Editing a nanobody against cytokinin riboside 5'-monophosphate phosphoribohydrolase

A tryptophan next to the last residue of the chain was the landmark of this site on cytokinin riboside 5'-monophosphate phosphoribohydrolase. The binder facing it was a nanobody of 119 residues. All structures and binding outcomes described here were computed, and none was measured.

Target sequence: MRRVCVFCGSSMGLSPVYAEAAAALGKLLAQRGIGLVYGGASVGTMGAVADAALAAGGEVIGVIPEALSSVEIAHGGLSELHVVADMHQRKAKMAALSDGFLALPGGAGTLEELFEVWTWAQLGLHGKPIGLVDVAGYYRGLVDFADHMVTEGFLGAGYRDLLLVDADVSALLDRFAEYEPPAPPKWS

Starting nanobody: EVQLVESGGGVVQPGGSLRLSCAASGSSIDLALLAWYRQAPGKQRELVALINMDGRTKSADSVKGRFTISRVNAKDTVYLQMNSLRPEDTALYYCYMLKADGGLPLEYWGQGTLVTVSS

Predicted complex (target, then binder):
Amino acid sequence: MRRVCVFCGSSMGLSPVYAEAAAALGKLLAQRGIGLVYGGASVGTMGAVADAALAAGGEVIGVIPEALSSVEIAHGGLSELHVVADMHQRKAKMAALSDGFLALPGGAGTLEELFEVWTWAQLGLHGKPIGLVDVAGYYRGLVDFADHMVTEGFLGAGYRDLLLVDADVSALLDRFAEYEPPAPPKWS
Amino acid sequence: EVQLVESGGGVVQPGGSLRLSCAASGSSIDLALLAWYRQAPGKQRELVALINMDGRTKSADSVKGRFTISRVNAKDTVYLQMNSLRPEDTALYYCYMLKADGGLPLEYWGQGTLVTVSS
């Protein structure tokens, strides 16, 4: 496991626990020698995870669309910053650089990124692990709804199982290290 | 517009080798599942080999050990190396790409390249 992509928000949320969890994740990745790949911004929990990883001596790679690379958005102190043409290239580059994905608490943009990589895994496009970091129960409603999709027949239980959920990021990273992807659906 | 263009088909003796290429234009292959399918005359189209974005591969039992799929993302190209060819490998070979856009599966097919294995 060389690098992990982290999806997180441009805001801090209302509670300090979200920024604290982001900082803890950044530090943990650096301590494990795992590079951080993220959206490249300096604000919100994105900034918190990046700053903590850098402070702990970790590798931090940002990927930002040209339209968002203005000084007030782009982080100035990263190990690498990739400026790409659009959001499609951003997601492509972030995925190509990473061996797994984690989503911290965030808004609709964070969930869009999470659902895209989760859908890619469901389609067999990649075999990389996907984790949802359930900080202070933030994702309880989403996890309940994902289970509801299974109950109502809109999501296969095997596809639901592709989404790893834990409040403990150390436990998630341990599960990533032993992850074995299922066979691609096109073969089944 | 996304296009897949196959090349490298032809006529070869049994036991011979061919390398098929499929070049994508209008889209990167970085986040794609790529595959080769084939269709022999009078038969249904069948999956021959696939490779996902991580480089993990699978092949049909009928070609295991003889055919190898590979990808070079920098060239937006997928390959099928076919060794130890047999008459039953005679078919039209199609390049296939699966992508996702906003959760929507997008499927692309090439026009096919003919492989004929004859004595």

Numbering runs sequentially along each chain and follows no antibody scheme. On the target, the landmark W187 and its neighbour K186 followed a proline-rich stretch, P181 to P184. The site also included helical residues such as A92, W120 and L123, and a loop from G124 to K128. Each step edited the best design so far, called the reference, which at first was the starting nanobody.

Step 1. Four edits came together: L to F at position 31 and L to S at position 33 in CDR1, K to V at position 58 in CDR2, and A to S at position 100 in CDR3. The variant was predicted to show far weaker binding than the reference. The binder's L31 had rested on target A92 and W120, and its K58 on W187, while the other two positions only grazed the target. The variant had no reliable placement, so no single edit could be blamed, and all were dropped.

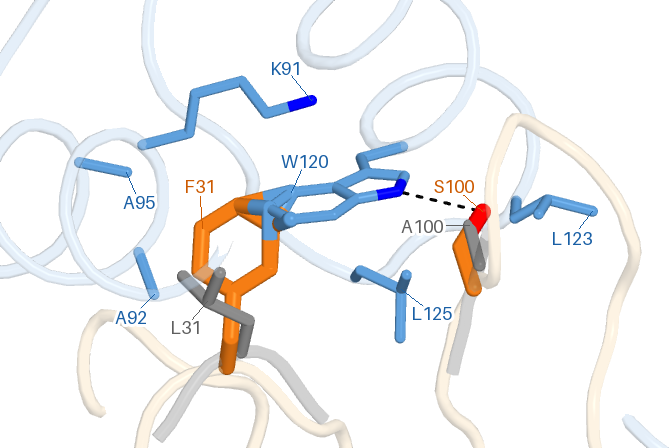
L to F at position 31 and A to S at position 100 are shown near target A92, W120, L123 and L125, with old side chains gray, new ones orange and target residues blue. These views use one predicted model apiece and draw its polar contacts as dashes; the description keeps to bonds found in a majority of the models.

Step 2. Following L to I at position 50 and D to S at position 54 in CDR2, with P to L at position 105 and E to Q at position 107 in CDR3, the target was expected to be bound far worse. The binder's D54 and E107 had formed salt bridges with target K128 and K186, and its L50 had lain against P184 and W187. Neutralizing both acids was a plausible cause, but no dependable complex emerged to inspect. The reference stayed.

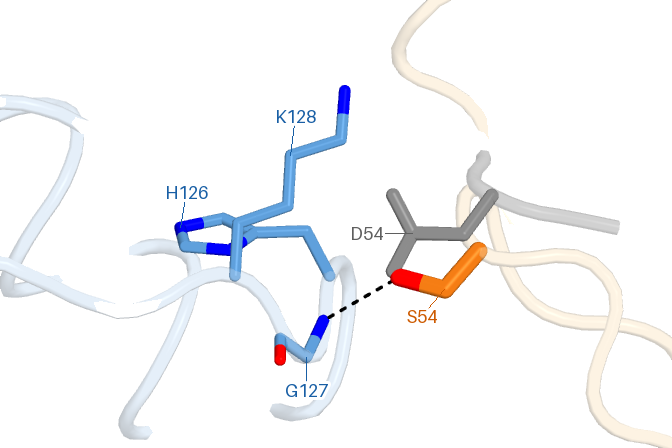
D to S at position 54 is shown beside target H126, G127 and K128.

Step 3. Against the reference, E to I at position 107 likely lost on predicted binding. Isoleucine carries no charge to pair with target K186, and it found no lasting contact. The binder also lost the hydrogen bond from its Y96 to K186, and the packing of its L50 on P184 and A60 on W187. This suggested that the salt bridge helped hold the whole target tail in place, and E107 was retained.

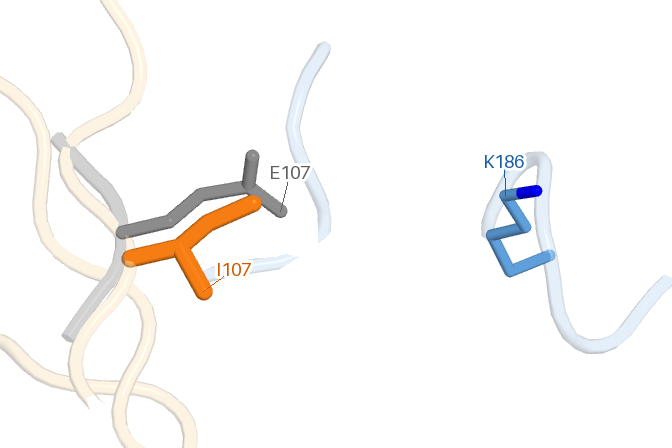
E to I at position 107 is shown with target K186.

Step 4. With G to D at position 103 in CDR3, the binder engaged the target far less strongly in the model. The glycine had only brushed target T119, and the variant's position was uncertain, so contacts explained little. Aspartate may have been too large or too charged here, or the loop may have needed glycine's backbone freedom. The edit was discarded.

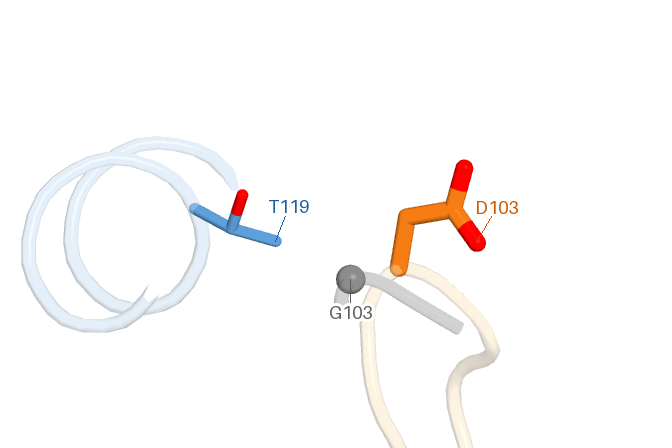
G to D at position 103 is shown near target T119.

Step 5. For M to A at position 53 in CDR2, predicted affinity was about level. The methionine had packed on target L125 and H126 and made a backbone-to-backbone hydrogen bond with L125. Alanine gave up the packing but kept the bond, which needs no particular side chain. The backbone thus appeared to matter more here. With no gain, the reference kept M53.

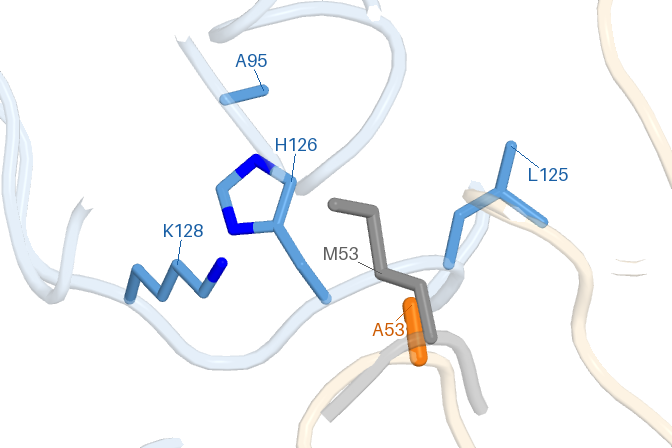
M to A at position 53 is shown with target A95, L125, H126 and K128.

Step 6. The variant with N to V at position 52 in CDR2 was predicted to bind much more weakly than the reference. The asparagine had lightly skimmed the target loop from G124 to G127, and the valine variant could not be placed with confidence. Asparagine often steadies a turn through hydrogen bonds that a valine side chain cannot make, which may have mattered here. N52 stayed.

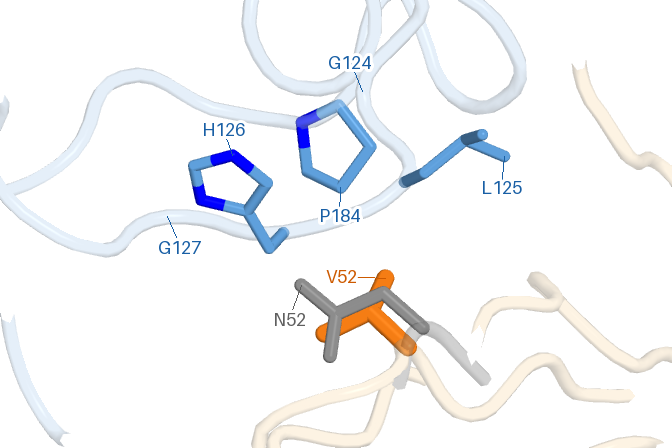
N to V at position 52 is shown along target G124 to G127 and P184.

Step 7. Following L to V at position 50, the target was expected to be bound worse than by the reference. Leucine had contacted target P184 and W187, whereas the variant gave no trustworthy pose. Valine branches right beside the backbone, like the isoleucine in step 2, and that shape may have fitted poorly. The edit was not kept.

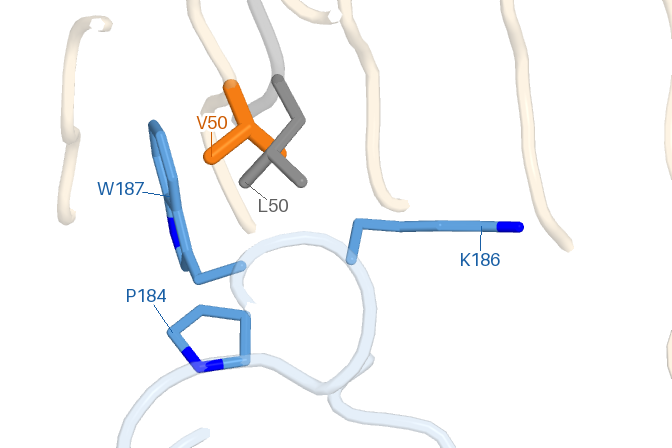
L to V at position 50 is shown with target P184, K186 and W187.

Step 8. Against the reference, G to R at position 55 in CDR2 likely won on predicted binding. Neither glycine nor arginine made a persistent contact with the target. The one addition was elsewhere, with the binder's L98 packing on target K186, so the contacts offered no direct explanation. This variant became the reference.

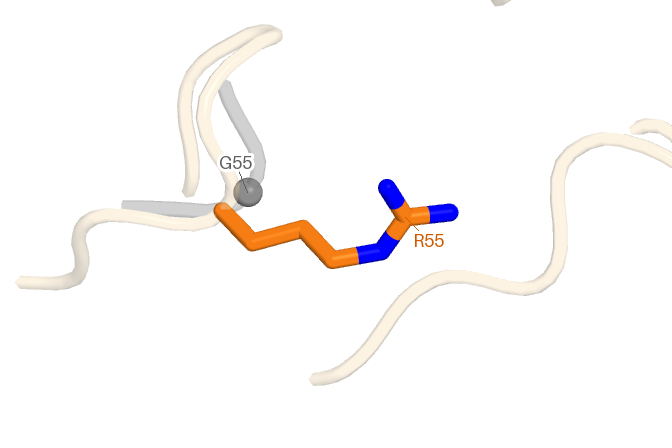
G to R at position 55 is shown, with no target residue near enough to draw.

Step 9. With K to Y at position 99 in CDR3, the modelled binder engaged the target far less strongly. Lysine had made only glancing contact with target L125, while tyrosine formed a hydrogen bond to target H88. Accommodating the rigid ring may have cost more than the bond returned, a reminder that a new contact need not improve a design. K99 remained.

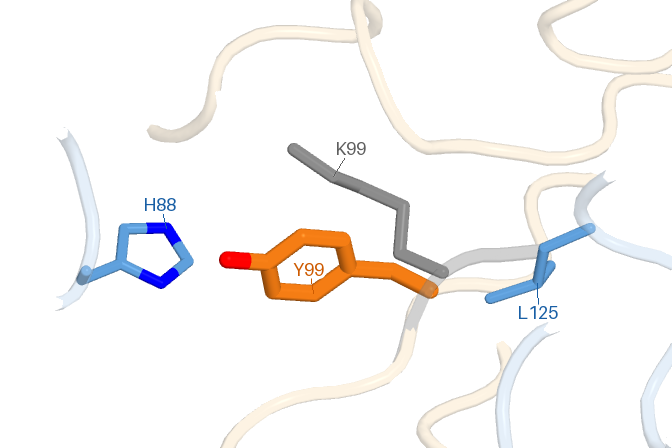
K to Y at position 99 is shown with target H88 and L125.

Step 10. For L to V at position 31, predicted affinity rose sharply. Both side chains packed on target A92 and W120, so the partners did not change. Valine is just as nonpolar but shorter, and it presumably let CDR1 settle more comfortably against this hydrophobic patch. V31 joined R55 in the new reference.

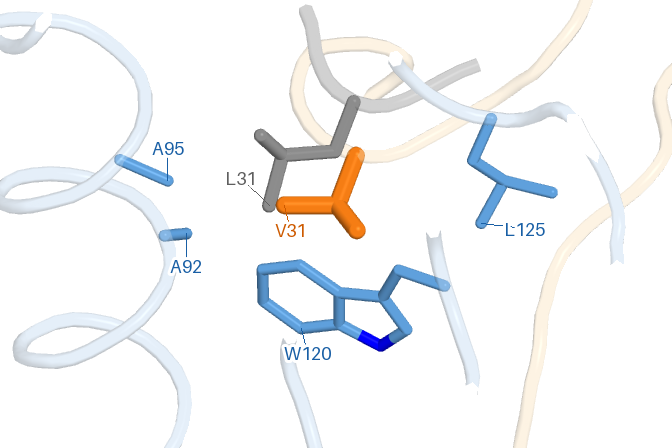
L to V at position 31 is shown with target A92, A95, W120 and L125.

Step 11. The variant with V to N at position 31 was predicted to show far weaker binding than the reference. Asparagine still touched target A92 and W120, but it brought a polar amide to a greasy surface, probably without making up for the water it shed. Together with step 10, this pointed to a need for both small size and nonpolar character. V31 stayed.

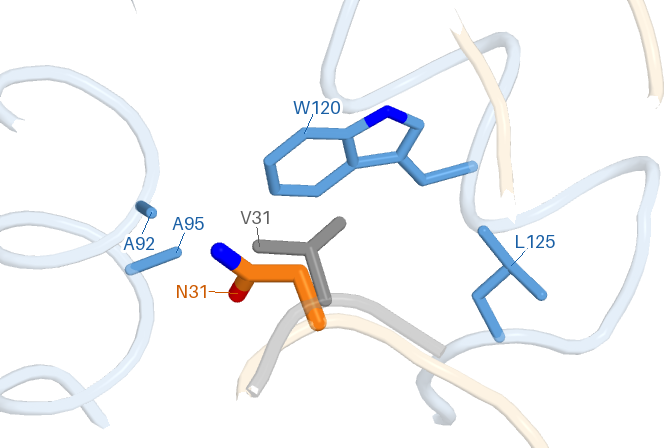
V to N at position 31 is shown with target A92, A95, W120 and L125.

Step 12. Following K to M at position 99, the target was expected to be bound about as well as before. A faint contact with target L125 gave way to an equally faint one with L123. The charge seemed dispensable, and a slim, flexible chain was apparently tolerated where tyrosine had not been. The reference was unchanged.

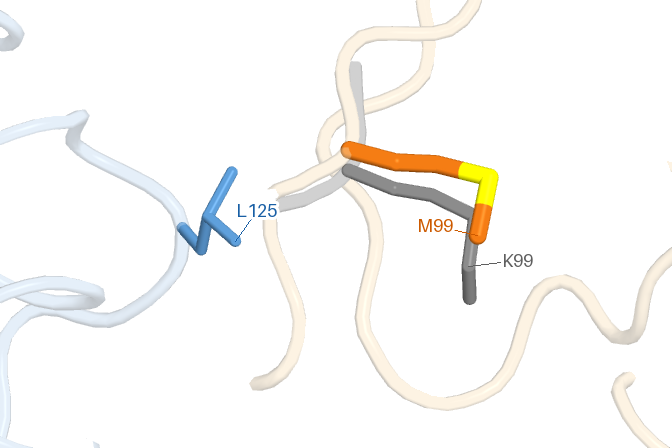
K to M at position 99 is shown near target L125.

Step 13. Against the reference, the combination of V to L at position 31, K to D at position 58, L to K at position 98 and A to N at position 100 likely lost heavily on predicted binding. The binder's K98 added a hydrogen bond to the backbone of target L123, and its N100 packed on W120 and L123. However, position 58 lost its contact with target W187, as did the binder's L50, and its D54 lost both the packing on H126 and the K128 salt bridge. Undoing step 10 probably contributed, though the shares could not be separated. None of these edits was kept.

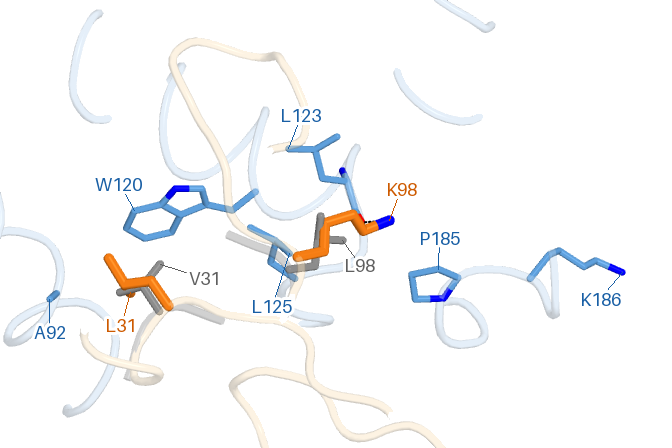
V to L at position 31 and L to K at position 98 are shown with target A92, W120, L123, L125 and K186.

Step 14. With V to I at position 31, L to F at position 33, D to A at position 54 and L to G at position 98, the binder engaged the target far less strongly in the model. The edits enlarged side chains facing target W120 and K186, removed the acid paired with K128, and deleted the leucine resting on L125. No credible pose resulted, leaving the cause unresolved, and the reference stood.

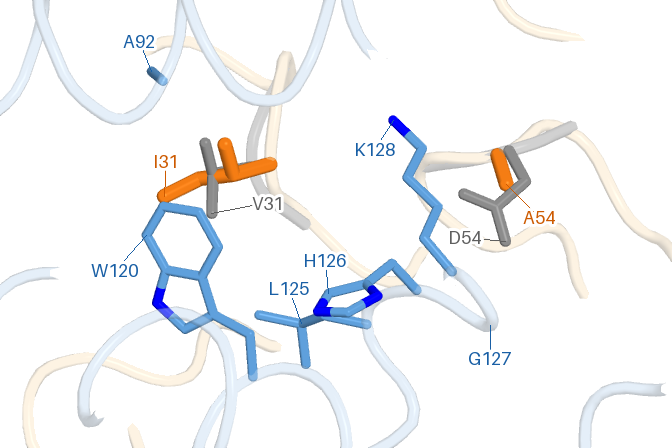
D to A at position 54 and V to I at position 31 are overlaid on the earlier design's pose, with target A92, W120 and L125 to K128.

Step 15. For D to S at position 54 on its own, predicted affinity fell steeply. Aspartate had packed on target H126 and K128, hydrogen-bonded to the backbone of G127 and formed the K128 salt bridge. Serine, shorter and neutral, merely grazed G127 and K128. This isolated the value of the aspartate, whose removal may also have hurt steps 2 and 14. D54 was retained.

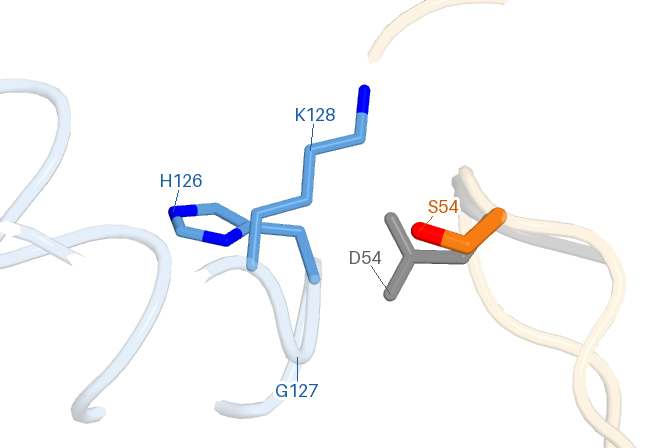
D to S at position 54 is shown with target H126, G127 and K128.

Step 16. A variant combined L to S at position 50, T to A at position 57 and K to L at position 58 in CDR2 with G to R at position 102 in CDR3. It was predicted to show stronger binding than the reference. The binder's S50 gave up packing on target P184 but hydrogen-bonded to W187 while still lying against it. Its L58 covered A183, P184 and W187, where lysine had reached only W187, and its L33 and L47 gained contacts with P184 and K186 respectively. Positions 57 and 102 stayed clear of the target. A small polar residue beside a hydrophobic one plausibly suited the tryptophan and proline, but no edit could be credited alone. All four were kept.

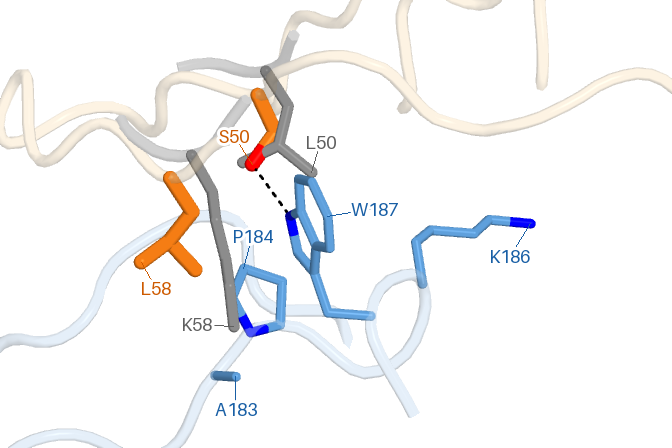
L to S at position 50 and K to L at position 58 are shown with target A183, P184, K186 and W187.

The design from step 16 was the best overall, carrying V31, S50, R55, A57, L58 and R102. Its modelled interface was confident, and it was predicted to bind far better than the starting nanobody.

Final nanobody: EVQLVESGGGVVQPGGSLRLSCAASGSSIDVALLAWYRQAPGKQRELVASINMDRRALSADSVKGRFTISRVNAKDTVYLQMNSLRPEDTALYYCYMLKADRGLPLEYWGQGTLVTVSS

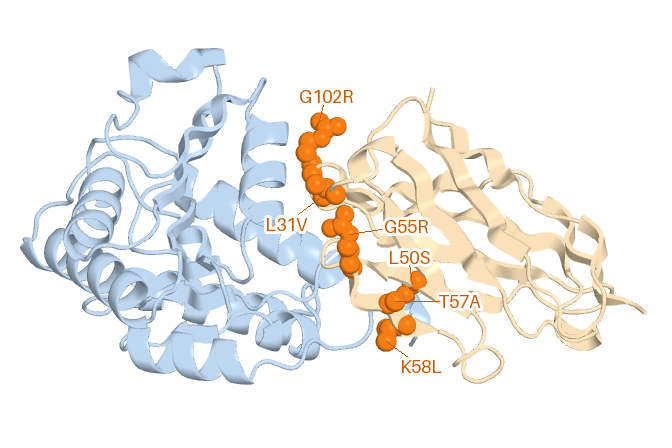
The whole final complex is shown with the target pale blue, the binder pale orange and the side chains that differ from the start as orange spheres.

For this target, the predictions favored a compact nonpolar side chain at binder position 31 against A92 and W120, and two acids, D54 and E107, facing target K128 and K186. Binder position 53 seemed to need its backbone bond to L125 more than its side chain. Around target W187, the favored arrangement was binder S50 and L58, tested only as part of a group, alongside framework L47 and A60. Arginine at position 55 helped for unclear reasons, while N52 and G103 were best left alone despite their modest contacts. The predictions argued against removing either acid, and against asparagine at position 31, valine at position 50 and tyrosine at position 99.